The target is a 2Fe-2S iron-sulfur cluster binding domain-containing protein from the Terrabacteria group.

Target sequence: MAPKAGNDRLYQVVFDLPGGARTIEIGGDEFLLDAARRAGIKLPSLCERGWCCTCAVKVLSGTIDQSASLRYYEEDRRAGFALICTGRPRSDLSLRPGAVEEMRAHRDTSHLPVPRGTRAPHITSLPEQPS

Starting minibinder sequence: DSYYFENLIKEYDLSKDILREFLRKAIRAYMETSKFYSKREVSRALERVLFNVIREHGLSKKEIIELEDFFIDVGEYLMKEAERRFGDRFN

Computed backbone of the complex, before any changes:
């Protein structure tokens, strides 16, 4: 198990954004999403408790502590995905945000739970449109 | 919303009474907490409903998996509804 809480080490975290890479320092006790938000980097989120995939990123390099996430699987880590709303850095990181659809596809092909809310096949309602 | 949820319920291999009980409680928790504009607070309230329903019904491991999957779908729908209603205030 992880040592006691209180990892104060600062890590260099690169967010590979469409408009260009942004690098910020994030502490080992900080959630990645919170730190990005404080730096003015607007990233997707929804549940912020680690059970949906909206905040998913592709991890290009580095390691992330996912112990605060409600629904994160070893298979997700091996496939290179992380949930940044409840992820904390454990190394310098390079991340590509906006990976929700890729992570959902990975979950589906791995027979892991996939959020089916607005995308349930036989409920063909349009996004943002209750019938 | 009733149409969406009734169709969603058909996708799960779990007692319809349990699914509807969870749904009623989840909607109530959503209504009570979304007015505070906090994603984490609404999510936490929904999670509490999930855990309480699991405990109260003594669900088997297979039933827990089904209810958890239903929870994620219902939760995602409700959280998106809060985003639509409250816009940028919903954080």
């Amino acid at each position: 198990m992880a040592p006691k809480a209180g990892n104060d080490r600062l890590y260099q975290v690169v967010f590979d954004l469409p408009g260009g890479a942004r690098t910020i320092e994030i502490g080992g006790d900080e959630f990645l999403l919170d730190a990005a938000r404080r730096a003015g980097i607007k990233l997707p989120s929804l549940c912020e408790r680690g059970w949906c995939c909206t905040c998913a990123v592709k991890v290009l390099s580095g390691t992330i502590d996912q112990s605060a996430s409600l629904r994160y699987y070893e298979e997700d880590r091996r496939a290179g995905f992380a949930l940044i709303c409840t992820g904390r850095p454990r190394s310098d990181l390079s991340l590509r945000p906006g990976a929700v659809e890729e992570m959902r596809a990975h979950r589906d092909t791995s027979h892991l739970p996939v959020p089916r809310g607005t995308r349930a096949p036989h409920i063909t309602s349009l996004p943002e449109q209750p019938s | 919303d009733s149409y969406y949820f009734e169709n969603l319920i058909k996708e799960y291999d779990l007692s319809k009474d349990i699914l509807r009980e969870f749904l009623r409680k989840a909607i109530r928790a959503y209504m009570e907490t979304s007015k505070f504009y906090s994603k984490r607070e609404v999510s936490r309230a929904l999670e509490r409903v999930l855990f309480n329903v699991i405990r109260e019904h003594g669900l088997s491991k297979k039933e827990i998996i089904e209810l958890e999957d239903f929870f994620i779908d219902v939760g995602e729908y409700l959280m998106k509804e809060a985003e639509r209603r409250f816009g940028d205030r919903f954080n």

All structures and outcomes here are computed predictions, and none has been checked by experiment.

The first design changes binder Glu47 to Ala and Glu83 to Asp, and it scores far below the starting sequence, which remains the parent sequence. Glu47, on helix 3, forms a salt bridge with target Arg49, hydrogen bonds to target Trp51 and lies against target Leu70. Glu83, on helix 4, rests on target Leu46. The variant cannot be placed reliably on the target. Losing the Glu47 carboxylate is a plausible cause, but the two changes are not separated.

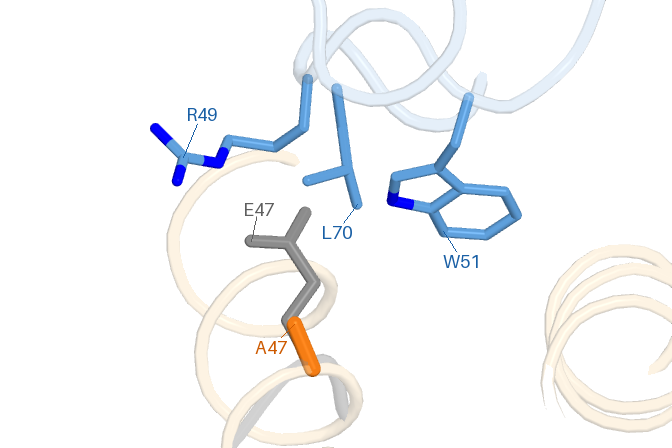
Glu47 to Ala, with the variant laid onto the earlier pose, the old side chain in gray, the new one in orange and target Arg49, Trp51 and Leu70 in blue. Only one of the repeated predictions is pictured each time, with dashes for its possible hydrogen bonds; the discussion ignores those that don't recur across predictions.

Changing Lys25 to Leu and Ser43 to Phe gives a large predicted loss. Binder Lys25, on helix 2, has no lasting contact with the target, whereas Ser43, on helix 3, nestles among target Cys47, Arg49 and Trp51 and hydrogen bonds to the Cys47 backbone. A phenyl ring may be too big for that space, though no dependable pose emerges to show it.

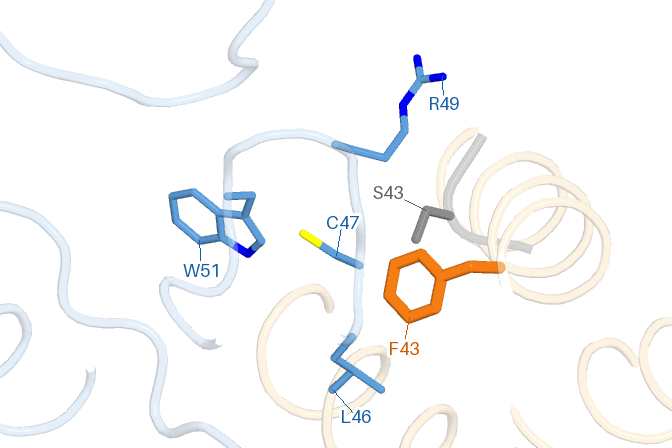
Ser43 to Phe, beside target Leu46, Cys47, Arg49 and Trp51.

Together, Lys39 to Val and Phe71 to Trp are predicted to destabilize the complex greatly. On binder helix 3, Lys39 hydrogen bonds to the side chain and backbone of target Ser45 and lies along target Leu46 and Glu48; Val keeps only the Glu48 contact. On helix 4, the new Trp touches target Trp51, as Phe does, and also reaches target Cys47. The binder shifts, and either change could be responsible.

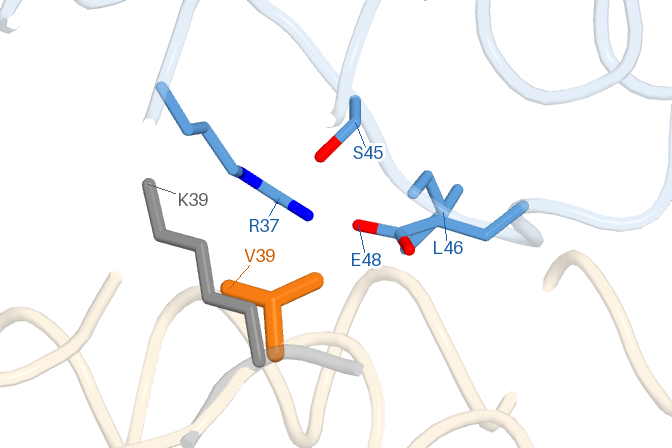
Lys39 to Val near target Arg37, Ser45, Leu46 and Glu48, with the old binder laid onto the new pose.

Lys80 to Arg, on helix 4, brings a predicted gain. Arg keeps the contact with target Leu46 and adds one with target Thr118, perhaps because its broad guanidinium group offers these loops more surface. Elsewhere, binder Glu11 gains a salt bridge to target Arg116, while binder Arg40 loses a hydrogen bond to the backbone of target Glu48. Arg80 becomes part of the parent sequence.

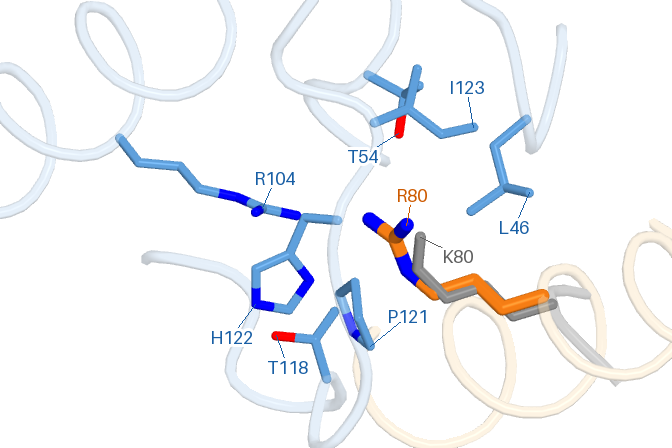
Lys80 to Arg, among target residues including Leu46, Thr118 and His122.

With Tyr77 to Phe, the design scores about level with the parent sequence. Either ring on helix 4 only grazes target Gly117, so the hydroxyl seems to contribute little. A new contact between binder Tyr4 and target Ala120 brings no clear benefit, and Tyr77 stays.

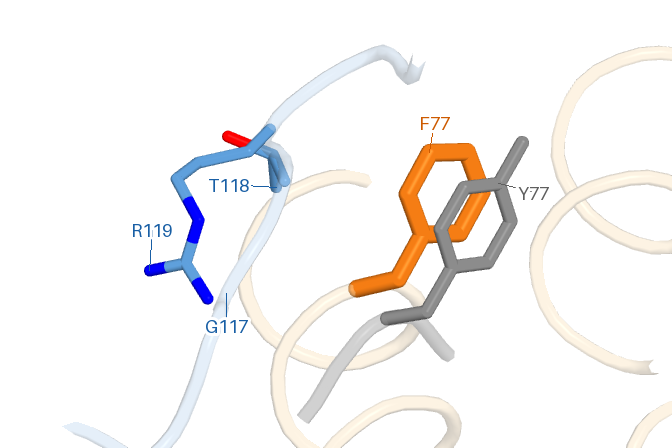
Tyr77 to Phe, near target Gly117, Thr118 and Arg119.

The next design changes Ser43 to Val and Arg80 to Lys, and the predicted loss is large. Val still touches target Cys47 and Arg49, but lacks the serine's hydrogen bond and its contact with target Trp51. Binder Glu47 also stops packing against that ring. Since Lys80 retains the contacts with target Leu46 and Thr118, suspicion falls on the branched, nonpolar Val, although the return to Lys may contribute.

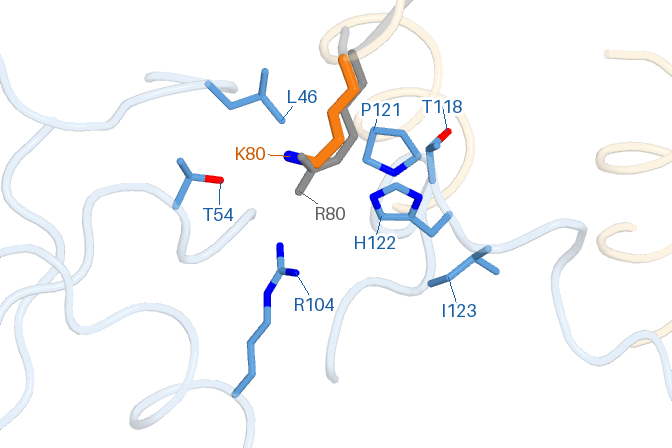
Arg80 to Lys, with target residues including Leu46, Arg104 and Thr118.

Ile72 to Tyr scores far below the parent sequence. Ile72, on helix 4, fits between target Trp51, Arg71 and Pro115. Tyr gains a hydrogen bond to Arg71 but gives up Pro115, and the pose moves so that binder Ser43 and Glu47 no longer pack against target Trp51. The ring probably needs more room than this site offers.

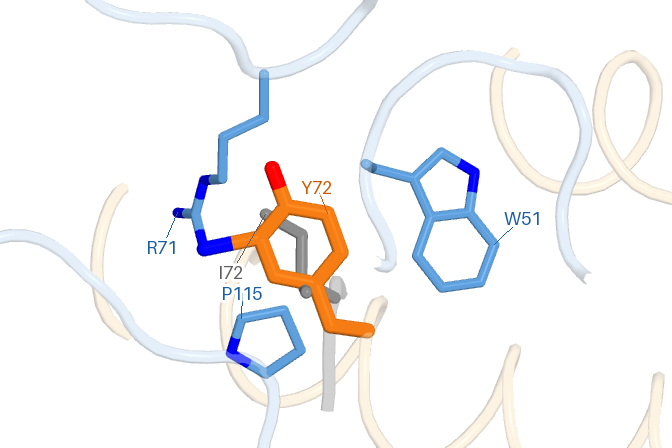
Ile72 to Tyr, with target Trp51, Arg71 and Pro115.

Pairing Glu47 to Gln with Arg80 to Thr is predicted to destabilize the complex severely. Neutral Gln cannot form the salt bridge to target Arg49 and instead hydrogen bonds to the backbone of target Cys47. The short Thr loses target Leu46 and Thr118. As the binder shifts, its Lys39 also lets go of target Ser45. Both changes remove contacts, so neither can take all the blame.

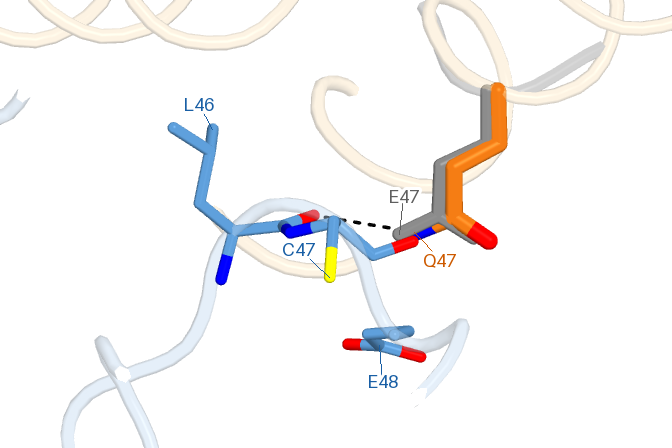
Glu47 to Gln near target Leu46, Cys47 and Glu48, with the old binder laid onto the new pose.

Gly75 to Tyr and Glu83 to Met, both on helix 4, produce a large predicted loss. Gly75 sits at the edge of contact with target Trp51, and Glu83 leans on target Leu46. Putting a large ring where there was no side chain could crowd the interface, but without a trustworthy pose this remains a guess.

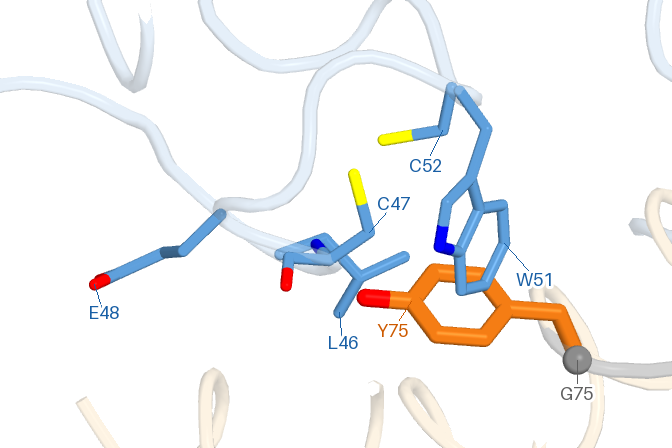
Gly75 to Tyr near target Leu46, Cys47, Trp51 and Cys52, with the variant laid onto the earlier pose.

Changing Lys39 to Met scores below the parent sequence. Met is similar in length but has no amino group to donate hydrogen bonds to target Ser45, and in the shifted pose it merely brushes target Leu46, Cys47 and Glu48. Together with the earlier Val design, this suggests that the position needs a polar tip as well as reach.

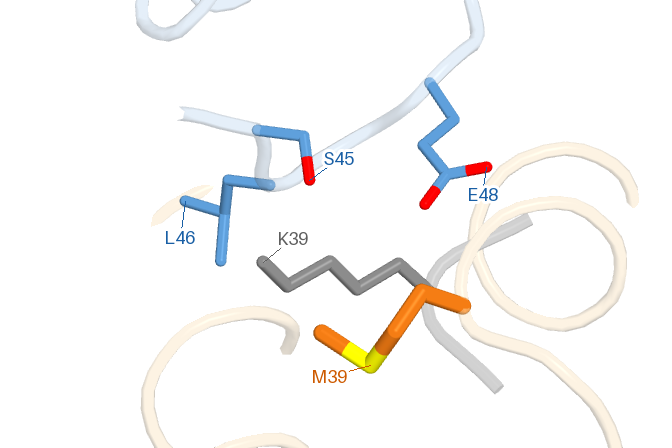
Lys39 to Met, beside target Ser45, Leu46 and Glu48.

Ser43 to Phe, now on its own, gives a large predicted loss. The ring lies against target Leu46 and Cys47, abandoning the backbone hydrogen bond and the contacts with target Arg49 and Trp51. The binder is displaced, and its Lys39 comes away from target Leu46 and Glu48. Phe is thus harmful without the Lys25 change, consistent with a site that suits a small hydrogen-bonding residue.

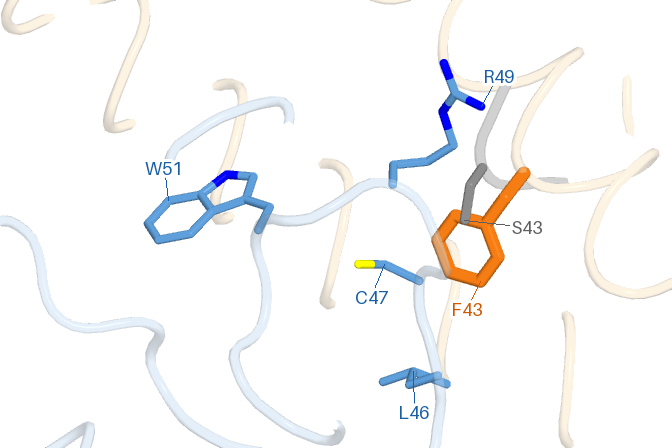
Ser43 to Phe, with target Leu46, Cys47, Arg49 and Trp51.

Asn91 to Asp leaves the prediction essentially unchanged. This residue ends the binder chain and skims target Arg37 and Glu48 as Asn, or just Glu48 as Asp, so the added charge is probably too peripheral to matter. The salt bridge from binder Glu11 to target Arg116 disappears at no evident cost. The parent sequence keeps Asn91.

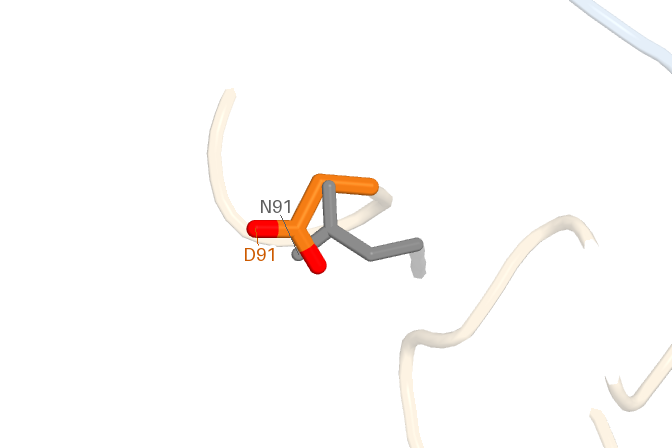
Asn91 to Asp, with no target residue near enough to be drawn.

Lys35 to Glu combined with Ile72 to Val is predicted to stabilize the complex. Binder position 35 lies in a loop and makes no persistent target contact in either form, while Val72 retains target Trp51, Arg71 and Pro115. Binder Arg40 recovers its hydrogen bond to the backbone of target Glu48 and is no longer close to the like-charged target Arg37, though binder Glu11 and Glu68 lose salt bridges. The smaller Val may seat better, or Glu35 may complement the arginine-rich target face from a distance. Both changes enter the parent sequence.

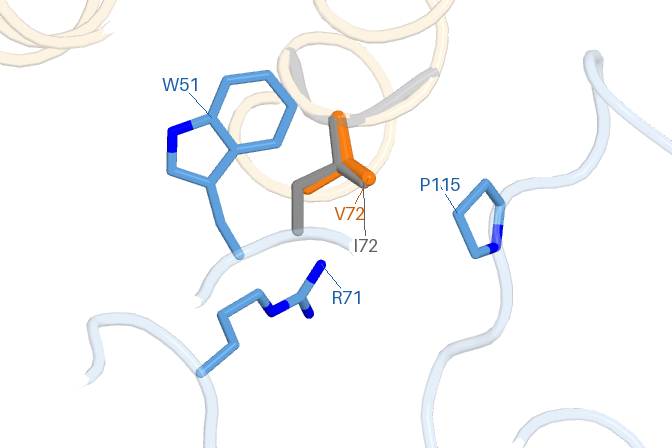
Ile72 to Val, with target Trp51, Arg71 and Pro115.

A design with Glu11 to Lys and Arg80 to Lys scores far below this new parent sequence. On helix 1, Glu11 makes only glancing contact with target Arg116, whereas Lys11 hydrogen bonds to target Arg119. Binder residue 80 leaves target Leu46 and just reaches target Ser125. The binder adopts a different pose altogether, so the effect of each change is hard to read.

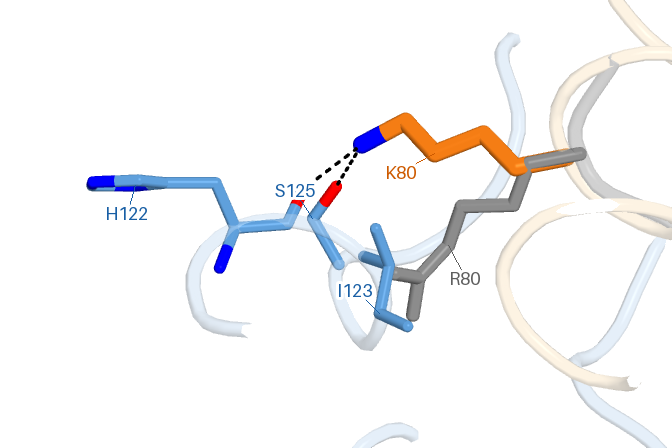
Arg80 to Lys near target His122, Ile123 and Ser125, with the old binder laid onto the new pose.

For Ala26 to Met with Arg80 to Lys, the predicted loss is large. Binder position 26, on helix 2, stays out of the interface, and Lys80 has no stable partner where Arg met target Leu46. The pose shifts, and binder Tyr12 loses its packing against target Arg116. Met might disturb the binder's own helix packing, but the contacts do not establish this.

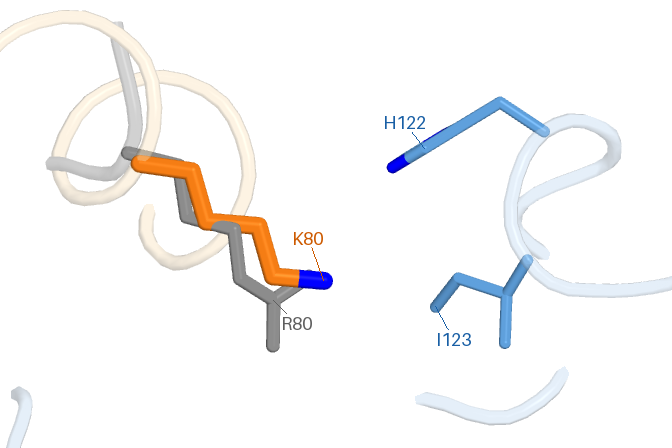
Arg80 to Lys near target His122 and Ile123, with the old binder laid onto the new pose.

Glu11 to Lys alone scores below the parent sequence. Lys11 lies against target Arg119 and hydrogen bonds to its backbone, but the binder moves, costing Tyr12 its packing with target Arg116 and Lys39 a hydrogen bond to target Ser45. The new contacts apparently do not repay those lost. The drop is smaller than when Arg80 to Lys accompanies it, which supports keeping Arg80.

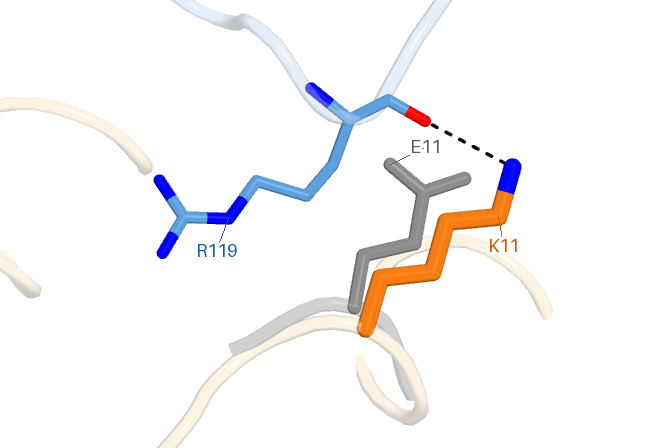
Glu11 to Lys near target Arg119, with the old binder laid onto the new pose.

Changing Glu76 to His and Asn91 to Lys is predicted to destabilize the complex strongly. On helix 4, His76 preserves the contacts with target Leu46 and Cys52 but loses the salt bridge to target Arg104. Binder Lys91 remains on the fringe, near target Arg37 and Glu48. The missing salt bridge is the likelier cause, although both changes make the binder less negative toward a face rich in arginine.

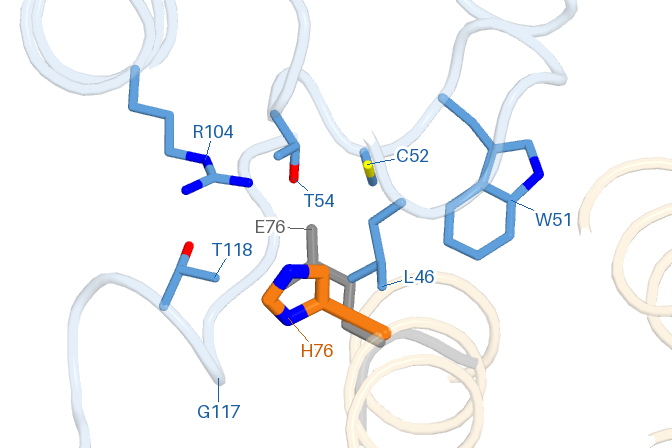
Glu76 to His, among target residues including Leu46, Cys52 and Arg104.

Glu11 to Lys together with Asp69 to Asn scores above the parent sequence. On helix 4, Asn69 replaces a salt bridge to target Arg71 with a hydrogen bond and settles against target Pro113, Val114 and Pro115. Binder Lys11 now lies along target Arg116, with hydrogen bonding that involves the backbone of each. Because Lys11 alone is a predicted loss, Asn69 makes the difference here, possibly by fitting more closely to this target loop. Whether it would help without Lys11 is untested, and both changes are kept.

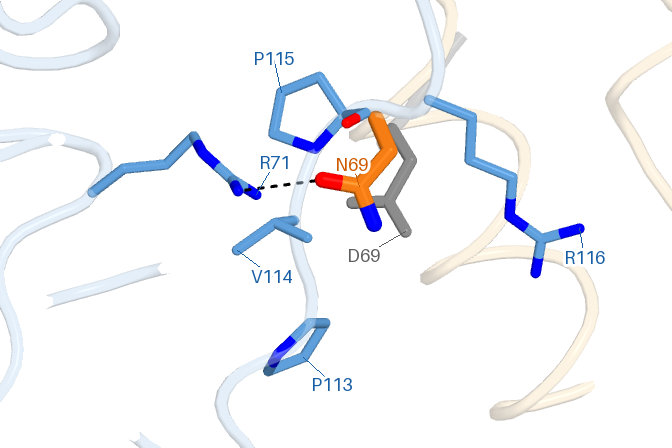
Asp69 to Asn, with target Arg71, Pro113, Val114, Pro115 and Arg116.

This design is the best overall, carrying Glu11 to Lys, Lys35 to Glu, Asp69 to Asn, Ile72 to Val and Lys80 to Arg. It scores far above the starting sequence, and its interface is predicted with confidence.

Final sequence: DSYYFENLIKKYDLSKDILREFLRKAIRAYMETSEFYSKREVSRALERVLFNVIREHGLSKKEIIELENFFVDVGEYLMREAERRFGDRFN

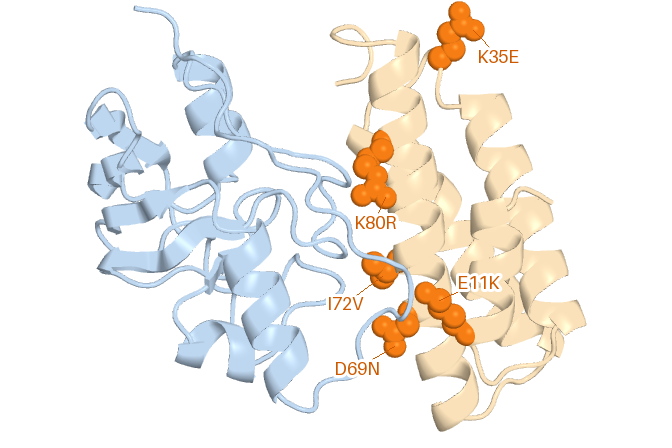
The whole final complex, with the target in pale blue, the binder in pale orange and the side chains that differ from the start as orange spheres.

The predictions favor a binder whose helix 3 makes precise polar contacts with the target loop from Ser45 to Trp51. That means Lys39 to hydrogen bond with target Ser45, Arg40 to pair with target Asp34 and Glu48, a small Ser43 at the backbone of target Cys47, and an acidic Glu47 facing target Arg49 and Trp51.

On helix 4, they favor a compact aliphatic residue at position 72, beside Phe71 on target Trp51, an acidic Glu76 for target Arg104, and Arg over Lys at position 80, against target Leu46. Binder Asn69 and Lys11, taken together, suit the target stretch from Pro113 to Arg116. The peripheral binder positions 77 and 91 tolerate conservative changes without gaining from them.

The clearest changes to avoid in the binder are aromatic rings at 43 or 72, a nonpolar side chain at 39, and Lys11 without Asn69. Removing the acids at 47 or 76 and adding bulk at 75 also look unfavorable, though that evidence comes only from paired changes. Against this target, a new contact seldom improves predicted binding if it pulls helix 3 away from its existing partners.